# Antibody recognition of the Pasteuria anti-sigma F factor antagonist

Target sequence: MSLQFQMCVLQHVLVVRLSGELDHHTGKKLREVVDDALAKGEISDVVFNMEELTFMDSSGLGVMLGRYRRITKNGGRLIFCSVQPAILRLMEMVGLCKLATLYDSERIAVASCEVAS

Starting antibody Fv, heavy and light variable domains: VH: QVQLQQSGPRLVRPSQTLSLTCAISGDSENPDFSIDSWIRQSPSRGLEWLGRTFPLHPGANDYAVSVKSRITVNPDTSRNQFTLQLNSVTPEDTALYYCARTVTDDFGTLPLAFDYWGQGTLVTVSS VL: QSALTQPASVSGSPGQSITISCTGTSSDIGYMNFANWYQQHPDKAPKVLLYEVTKRPSGVSSRFSGSKSGNTASLTISGLQAEDQADYHCSSFARNDVAVFGGGTKLTVL

Predicted structure:
């Protein structure tokens, strides 16, 4: 029903922290905001912090996969962290865990971007 | 819009390999994300999902438990195609074979459904 | 044997509403909201009607609606029309397989 998100830029990494539910309605706004952020700066990598995301459907998955394609076309990486079990299973079902890297925490996820750059 | 055109033999002998090709065409050659699947249909078992590949990540294939030991699905993104190989076929593999594609829509939604289907290829396995 | 159970046939008169059931387990229909419905006319490939229980792709009539309760998903067709006469298949994502299907339901419009 509702989604709250925070965004911050750490050098070339966009960190997006999600809280609540990612569905058709909330996914449209998230897509717009992330795409605007990608267009404004030299963002190479995106970290989605999923710690407080409790629900995601096919629309939310589509938002994540569309961002995956856009980011990897530009040579960057899409990274997830702190994914709750039910969401993890959904991501496994669509193959997203094979496409993107998952970490236990945001600190580790952000650190991975510094090493690769 | 997106069209899937299947090709391959209609008759295969037992113990041989069934090979089918699905060629994809349409307004967009390069969707943001897609999942390519093979599904078959028979009177006794109905619709049966066989396996899938991810064109942008071909190592991520998934296969149905019932055929996992005999099946390979290979993408060929340079020709916008993907193939099915099913080894060691028996008459129980006689079915109408479909390819299918799942893509994100204009709004970035990825339904976990089979959006586009090929025309179907009836494959008979008999001596 | 199909992984999901559907009635073999249903019938209705033009203008009526009919409902087709699809029963699975907690490992598929009951697991998450991934029940899908396909319409298949004779000699044609299936066409998606509903995905994720209730969602309609662009171009699908609002006469088609879906619901789920426990391990049973339902397709309701309101305002039944002659062209609705077809086979209807449900499917779901399952924990151990990507997709499982019902046996199909033949809808006859009287």
């Amino acid at each position: 029903m509702s989604l709250q998100f925070q965004m911050c830029v750490l050098q070339h990494v966009l960190v997006v922290r999600l809280s609540g539910e990612l569905d058709h309605h909330t996914g449209k706004k998230l897509r717009e905001v992330v795409d605007d952020a990608l267009a404004k700066g030299e963002i190479s990598d995106v970290v989605f912090n999923m710690e407080e995301l409790t629900f995601m459907d096919s629309s939310g998955l589509g938002v994540m996969l569309g961002r995956y394609r856009r980011i990897t076309k530009n040579g960057g990486r899409l990274i997830f962290c702190s994914v709750q079990p039910a969401i993890l299973r959904l991501m496994e079902m669509v193959g997203l865990c094979k496409l993107a890297t998952l970490y236990d925490s945001e600190r580790i996820a952000v650190a991975s971007c510094e090493v690769a750059s | 819009q997106v069209q899937l055109q299947q090709s391959g033999p209609r008759l295969v002998r037992p113990s041989q390999t069934l090979s089918l090709t699905c060629a994809i065409s349409g307004d967009s050659e390069n969707p943001d994300f897609s999942i390519d699947s093979w599904i078959r249909q028979s009177p006794s078992r109905g619709l049966e999902w066989l396996g899938r590949t991810f064109p942008l990540h071909p190592g991520a294939n998934d296969y149905a438990v019932s055929v996992k030991s005999r099946i390979t699905v290979n993408p060929d993104t340079s020709r916008n195609q993907f193939t099915l190989q099913l080894n060691s076929v028996t008459p129980e593999d006689t079915a109408l074979y479909y390819c299918a594609r799942t893509v994100t829509d204009d709004f970035g939604t990825l339904p976990l459904a089979f959006d586009y289907w090929g025309q179907g290829t009836l494959v008979t396995v008999s001596s | 044997q199909s992984a999901l159970t559907q009635p073999a046939s249903v019938s209705g008169s033009p203008g009526q509403s009919i409902t087709i059931s699809c029963t699975g387990t907690s490992s598929d229909i009951g697991y998450m909201n991934f029940a899908n419905w396909y319409q298949q006319h004779p000699d044609k490939a299936p066409k998606v009607l509903l995905y994720e229980v209730t969602k309609r792709p662009s171009g699908v009539s609002s006469r088609f609606s879906g619901s789920k309760s426990g391990n049973t998903a339902s397709l309701t067709i309101s305002g039944l029309q002659a062209e609705d006469q077809a086979d209807y298949h449900c499917s779901s994502f399952a924990r151990n397989d990507v997709a499982v299907f019902g046996g199909g339901t033949k809808l006859t419009v009287l």

The target is the anti-sigma F factor antagonist from Pasteuria. Its largely helical site combines a hydrophobic surface (L61, L65, L90, M93, V94 and L99) with the polar stretch D57, S58 and S59 and several basic residues, including R31, R69, R89 and K98.

Antibody residues are labelled heavy or light, and all others belong to the target. Numbering is sequential along each chain and follows no antibody scheme. Each candidate is made from, and compared with, the best design so far, called the working design. All structures and binding effects are computed, not measured.

## Heavy R52→G + heavy T109→I

Pairing heavy R52→G with heavy T109→I brings a large predicted loss. In the starting design, heavy R52 hydrogen-bonds to the M93 backbone and rests against V94, while heavy T109 touches S59. The candidate cannot be placed reliably on the target, so its contacts are unknown. Removing the arginine side chain is a plausible cause, though either change could be responsible.

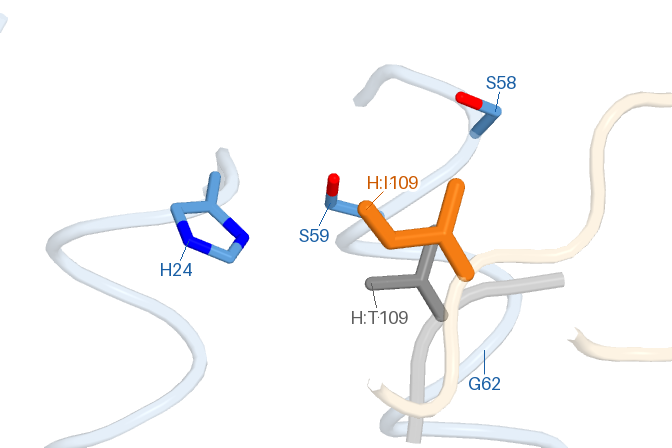
Heavy T109→I near target H24, S58, S59 and G62, with the old side chain gray, the new one orange and target residues blue. In every panel, a dashed line is a polar contact in that particular model; the text follows the consensus of the predictions, so the two can differ.

## Heavy V103→H + light F93→L

With heavy V103→H + light F93→L, predicted affinity rises, and both changes enter the working design. Heavy position 103 has no steady contact before or after, and light position 93 meets M93 with either side chain. Elsewhere, heavy D106 gains a salt bridge to R67, heavy F54 reaches K98 and heavy F107 lies against R31. The loops may settle differently, but neither change can be credited alone.

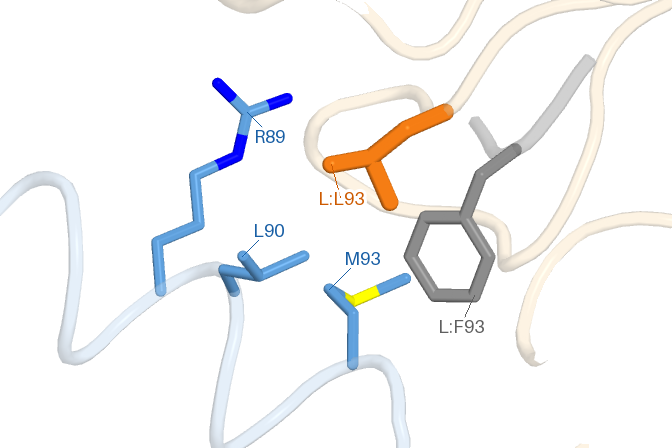
Light F93→L beside target R89, L90 and M93.

## Heavy D32→S + heavy T109→R

The candidate carrying heavy D32→S + heavy T109→R ranks about the same and is not adopted. Heavy D32 forms a salt bridge with R69, and heavy T109 hydrogen-bonds to S58 and touches G62. Neither replacement keeps a steady contact. The contacts do not explain why these losses cost so little.

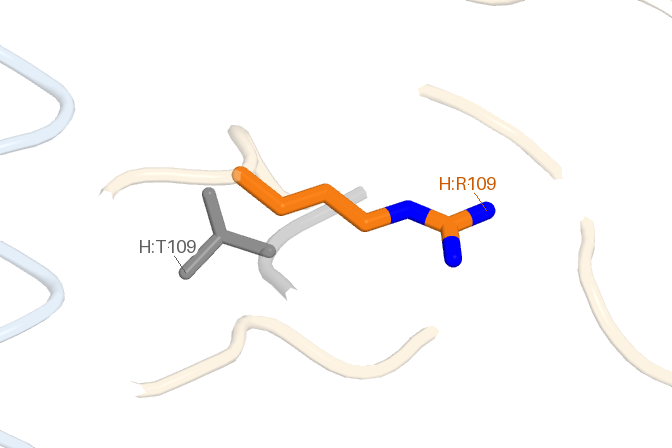
Heavy T109→R, with the old binder laid onto the new pose and no target residue near enough to draw.

## Heavy D32→G

Heavy D32→G gives a predicted gain and is kept. The salt bridge to R69 gives way to a hydrogen bond from the glycine backbone. R69 also acquires a contact with heavy L56 and a salt bridge with heavy D106, which leaves R67. Glycine's flexibility may let the first heavy loop offer its backbone to the arginine, making an acid unnecessary here.

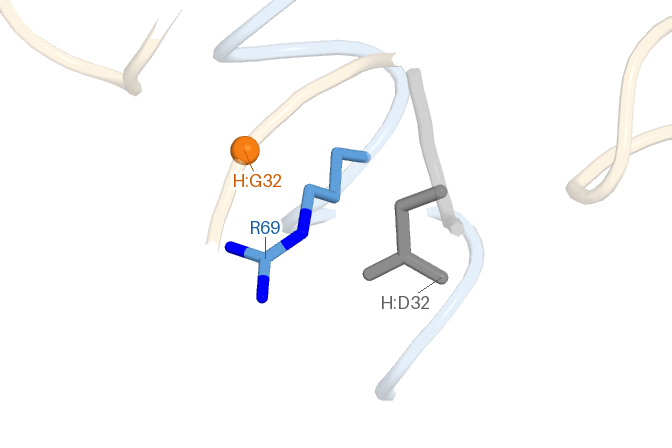
Heavy D32→G beside target R69, with the old binder laid onto the new pose.

## Heavy H57→I + heavy L110→F

Together, heavy H57→I + heavy L110→F rank higher, and both are carried forward. At heavy position 57, isoleucine trades histidine's hydrogen bond to the K98 backbone for packing against K98, while still touching L99. Heavy F110 retains leucine's contact with L65, extends to V94 and forms a backbone-to-backbone hydrogen bond with S58. The backbone of light D97 also gains a bond to R89. Fuller coverage of the hydrophobic surface is a likely reason, although the two contributions cannot be separated.

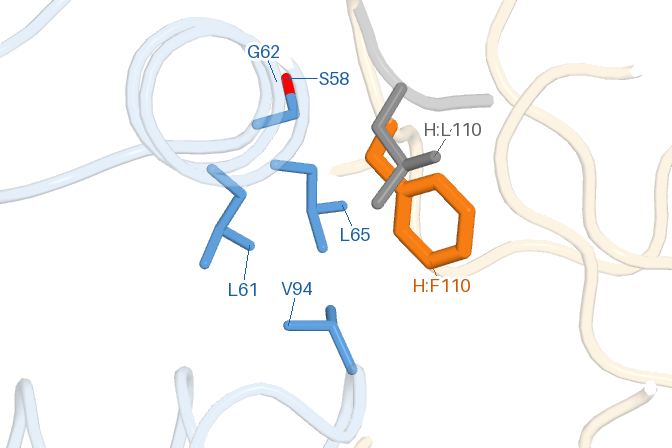
Heavy L110→F among target S58, L61, G62, L65 and V94.

## Light D97→N

Predicted affinity falls sharply with light D97→N, so aspartate stays. The backbone hydrogen bond to R89 disappears, and the asparagine lies against M93 instead. Heavy R52 also loses its bond to the M93 backbone. Since the two side chains are nearly the same size, the negative charge may help position the third light loop near R89, even though the modelled bond uses the backbone.

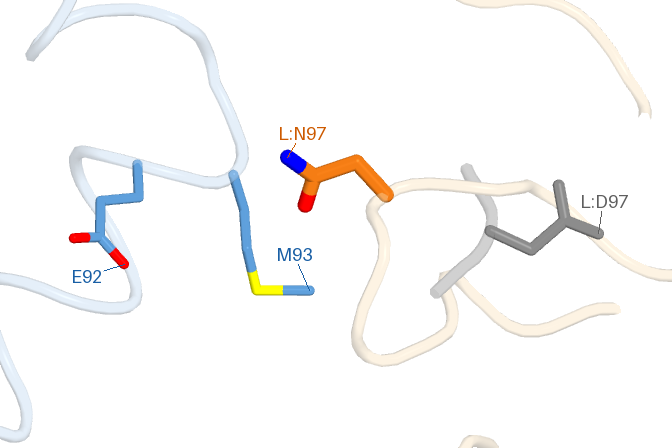
Light D97→N near target E92 and M93, with the old binder laid onto the new pose.

## Light Y31→E

Light Y31→E ranks lower and is set aside. Tyrosine lies against R89, whereas glutamate only grazes it, and the backbone bonds from light A94 and light R95 to R89 are lost. A broad ring seems to hold this arginine in place better than an opposite charge does.

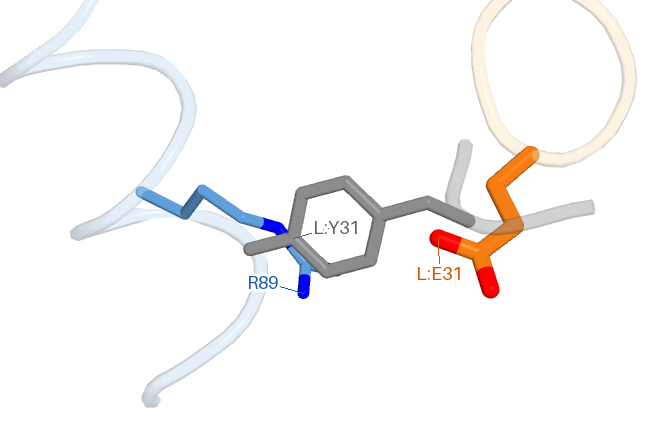
Light Y31→E beside target R89.

## Heavy I57→Q + light F34→L

A predicted loss follows heavy I57→Q + light F34→L, and neither is kept. Glutamine retains L99 but gives up isoleucine's contact with K98. Leucine retains L90 but lacks phenylalanine's contact with D57. The bond from light D97 to R89 also goes. Thinner packing at either position could account for the result.

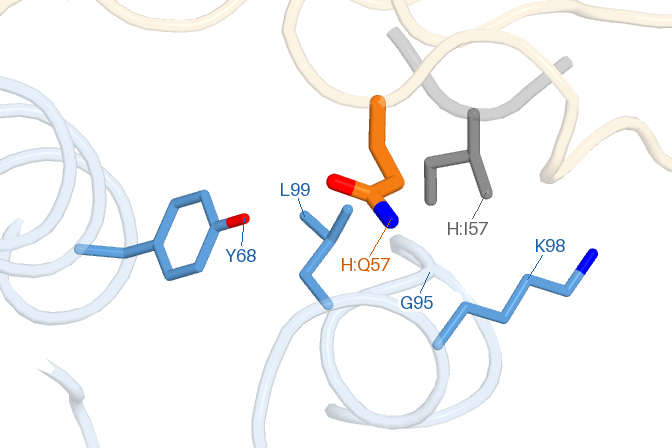
Heavy I57→Q near target Y68, G95, K98 and L99.

## Heavy A60→W + light M32→G

The combination heavy A60→W + light M32→G ranks far lower and is dropped. In the working design, heavy A60 sits against K98, and light M32 covers A86 and L90. No dependable pose emerges for the candidate. Tryptophan may crowd a space suited to alanine, or glycine may remove useful hydrophobic packing.

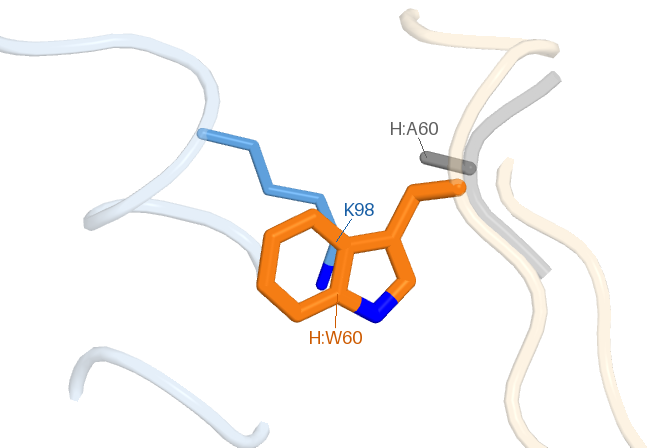
Heavy A60→W beside target K98, with the variant laid onto the earlier design's pose.

## Heavy F107→E + light R95→D

With heavy F107→E + light R95→D, predicted affinity falls, leaving the working design unchanged. Heavy position 107 goes from a glancing contact with R31 to a salt bridge, and light position 95 exchanges its backbone bond to R89 for another salt bridge. However, light K55 loses its salt bridge to D57, light A94 its bond to R89, and heavy L112 its contact with L61. Charged groups must shed water to pair, and the new pairs may not repay both that cost and the displaced contacts.

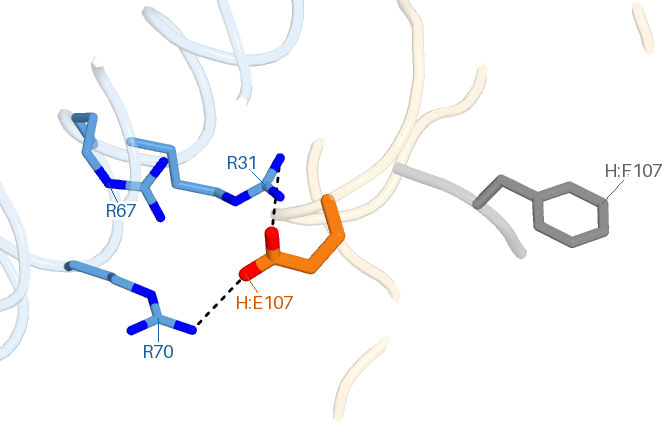
Heavy F107→E near target R31, R67 and R70, with the old binder laid onto the new pose.

## Heavy L56→Y

Predicted affinity rises with heavy L56→Y, which joins the working design. Leucine has no steady contact here, while tyrosine lies against L99 and hydrogen-bonds to the V94 backbone. A ring tipped with a hydroxyl suits a nonpolar patch with accessible backbone. This appears to outweigh the lost contacts of heavy F54 with G95 and heavy L112 with V94.

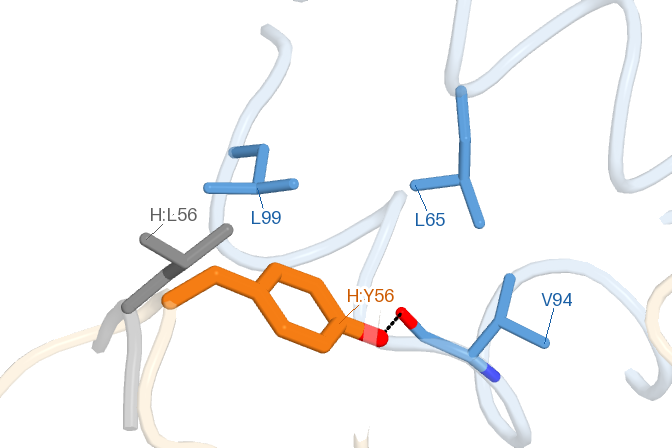
Heavy L56→Y among target L65, V94 and L99.

## Heavy F54→W + light R95→Y

Heavy F54→W + light R95→Y produces a large predicted loss and is discarded. Tryptophan keeps phenylalanine's contact with V94 and adds L65, but nearby heavy Y56 loses its hold on V94 and L99. At light position 95, packing against R89 replaces the backbone bond. The larger heavy-chain ring may displace its neighbours, though the light-chain change could matter as much.

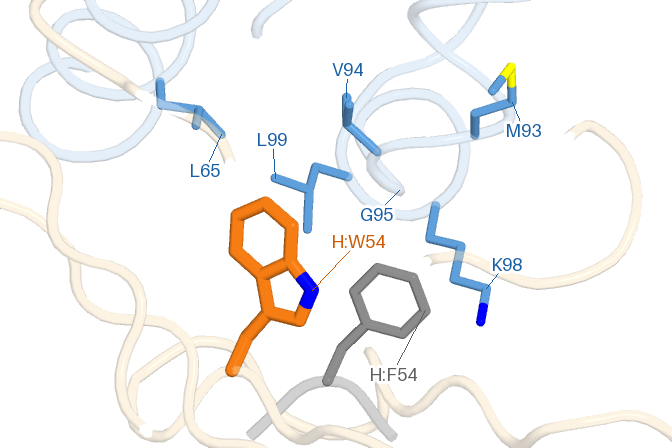
Heavy F54→W among target L65, M93, V94, G95, K98 and L99.

## Heavy F110→T + light L93→F

The candidate with heavy F110→T + light L93→F ranks far lower, and the working design stands. Threonine still bonds to S58 through its backbone but lacks the ring's contacts with L65 and V94. Light position 93 touches M93 either way, and heavy Y56 loses its bond to V94. Reduced hydrophobic coverage is a reasonable inference, but the return to light F93 may contribute.

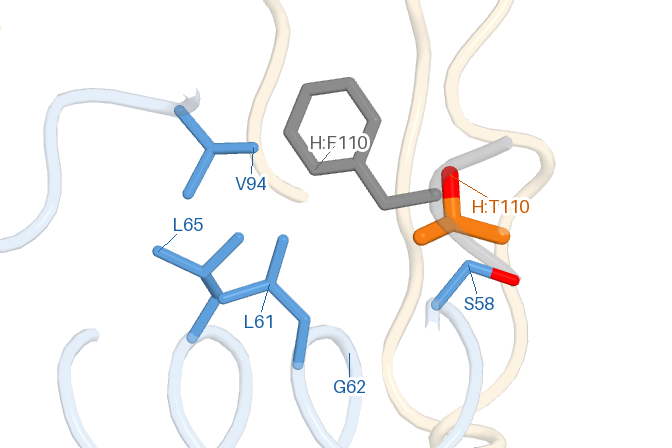
Heavy F110→T among target S58, L61, G62, L65 and V94.

## Heavy F110→T + light D97→N

Under heavy F110→T + light D97→N, predicted affinity falls steeply, and neither change is retained. Threonine loses L65, V94 and the backbone bond to S58, which it now only brushes. Asparagine replaces the bond to R89 with faint contacts to R89, E92 and M93, and heavy R52 again loses its bond to M93. Light D97→N causes a large predicted loss by itself, so threonine's share is uncertain.

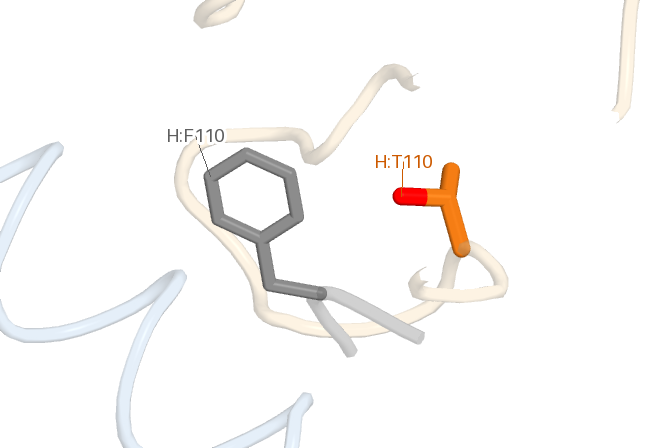
Heavy F110→T, with the old binder laid onto the new pose and no target residue close enough to show.

## The resulting design

The best design carries heavy D32→G + heavy L56→Y + heavy H57→I + heavy V103→H + heavy L110→F + light F93→L. It ranks far higher than the start, and its interface is predicted with confidence.

Final sequence: VH: QVQLQQSGPRLVRPSQTLSLTCAISGDSENPGFSIDSWIRQSPSRGLEWLGRTFPYIPGANDYAVSVKSRITVNPDTSRNQFTLQLNSVTPEDTALYYCARTHTDDFGTFPLAFDYWGQGTLVTVSS VL: QSALTQPASVSGSPGQSITISCTGTSSDIGYMNFANWYQQHPDKAPKVLLYEVTKRPSGVSSRFSGSKSGNTASLTISGLQAEDQADYHCSSLARNDVAVFGGGTKLTVL

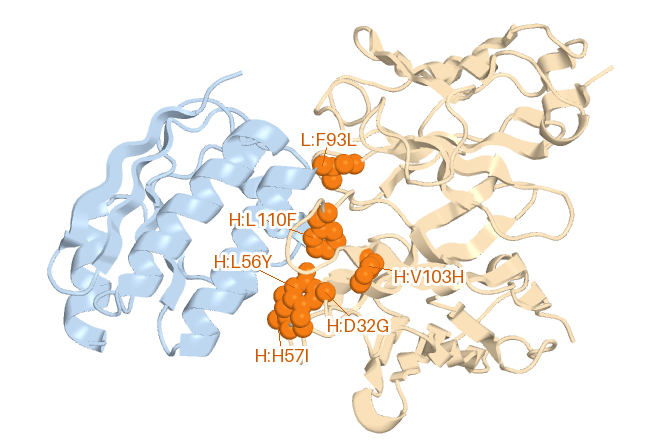
The whole final complex, with the target pale blue, the binder pale orange and side chains that differ from the start as orange spheres.

## What this target wants from a binder

The predictions favor closely fitted nonpolar side chains over the hydrophobic surface: heavy F110 on L65 and V94, heavy F54 on V94, heavy I57 along K98 and L99, and light L93 on M93. Light M32 and light F34 cover L90, and the small heavy A60 fits beside K98. These preferences come from paired changes. Single changes give firmer support to tyrosine at heavy 56, glycine at heavy 32, tyrosine at light 31 and aspartate at light 97.

The favored hydrogen bonds mostly involve backbone. Heavy R52 and heavy Y56 reach the main chain of M93 and V94, heavy F110 pairs with that of S58, and the third light loop holds R89 through its own backbone. Salt bridges from heavy D62 to K98 and light K55 to D57 complete the modelled fit.

The predictions argue against adding acids merely because target arginines are near, and against neutralizing light D97. More tentatively, they disfavor added bulk at heavy 54 or 60 and small side chains at heavy 52, heavy 110 or light 32. Each new contact has to be weighed against those it displaces.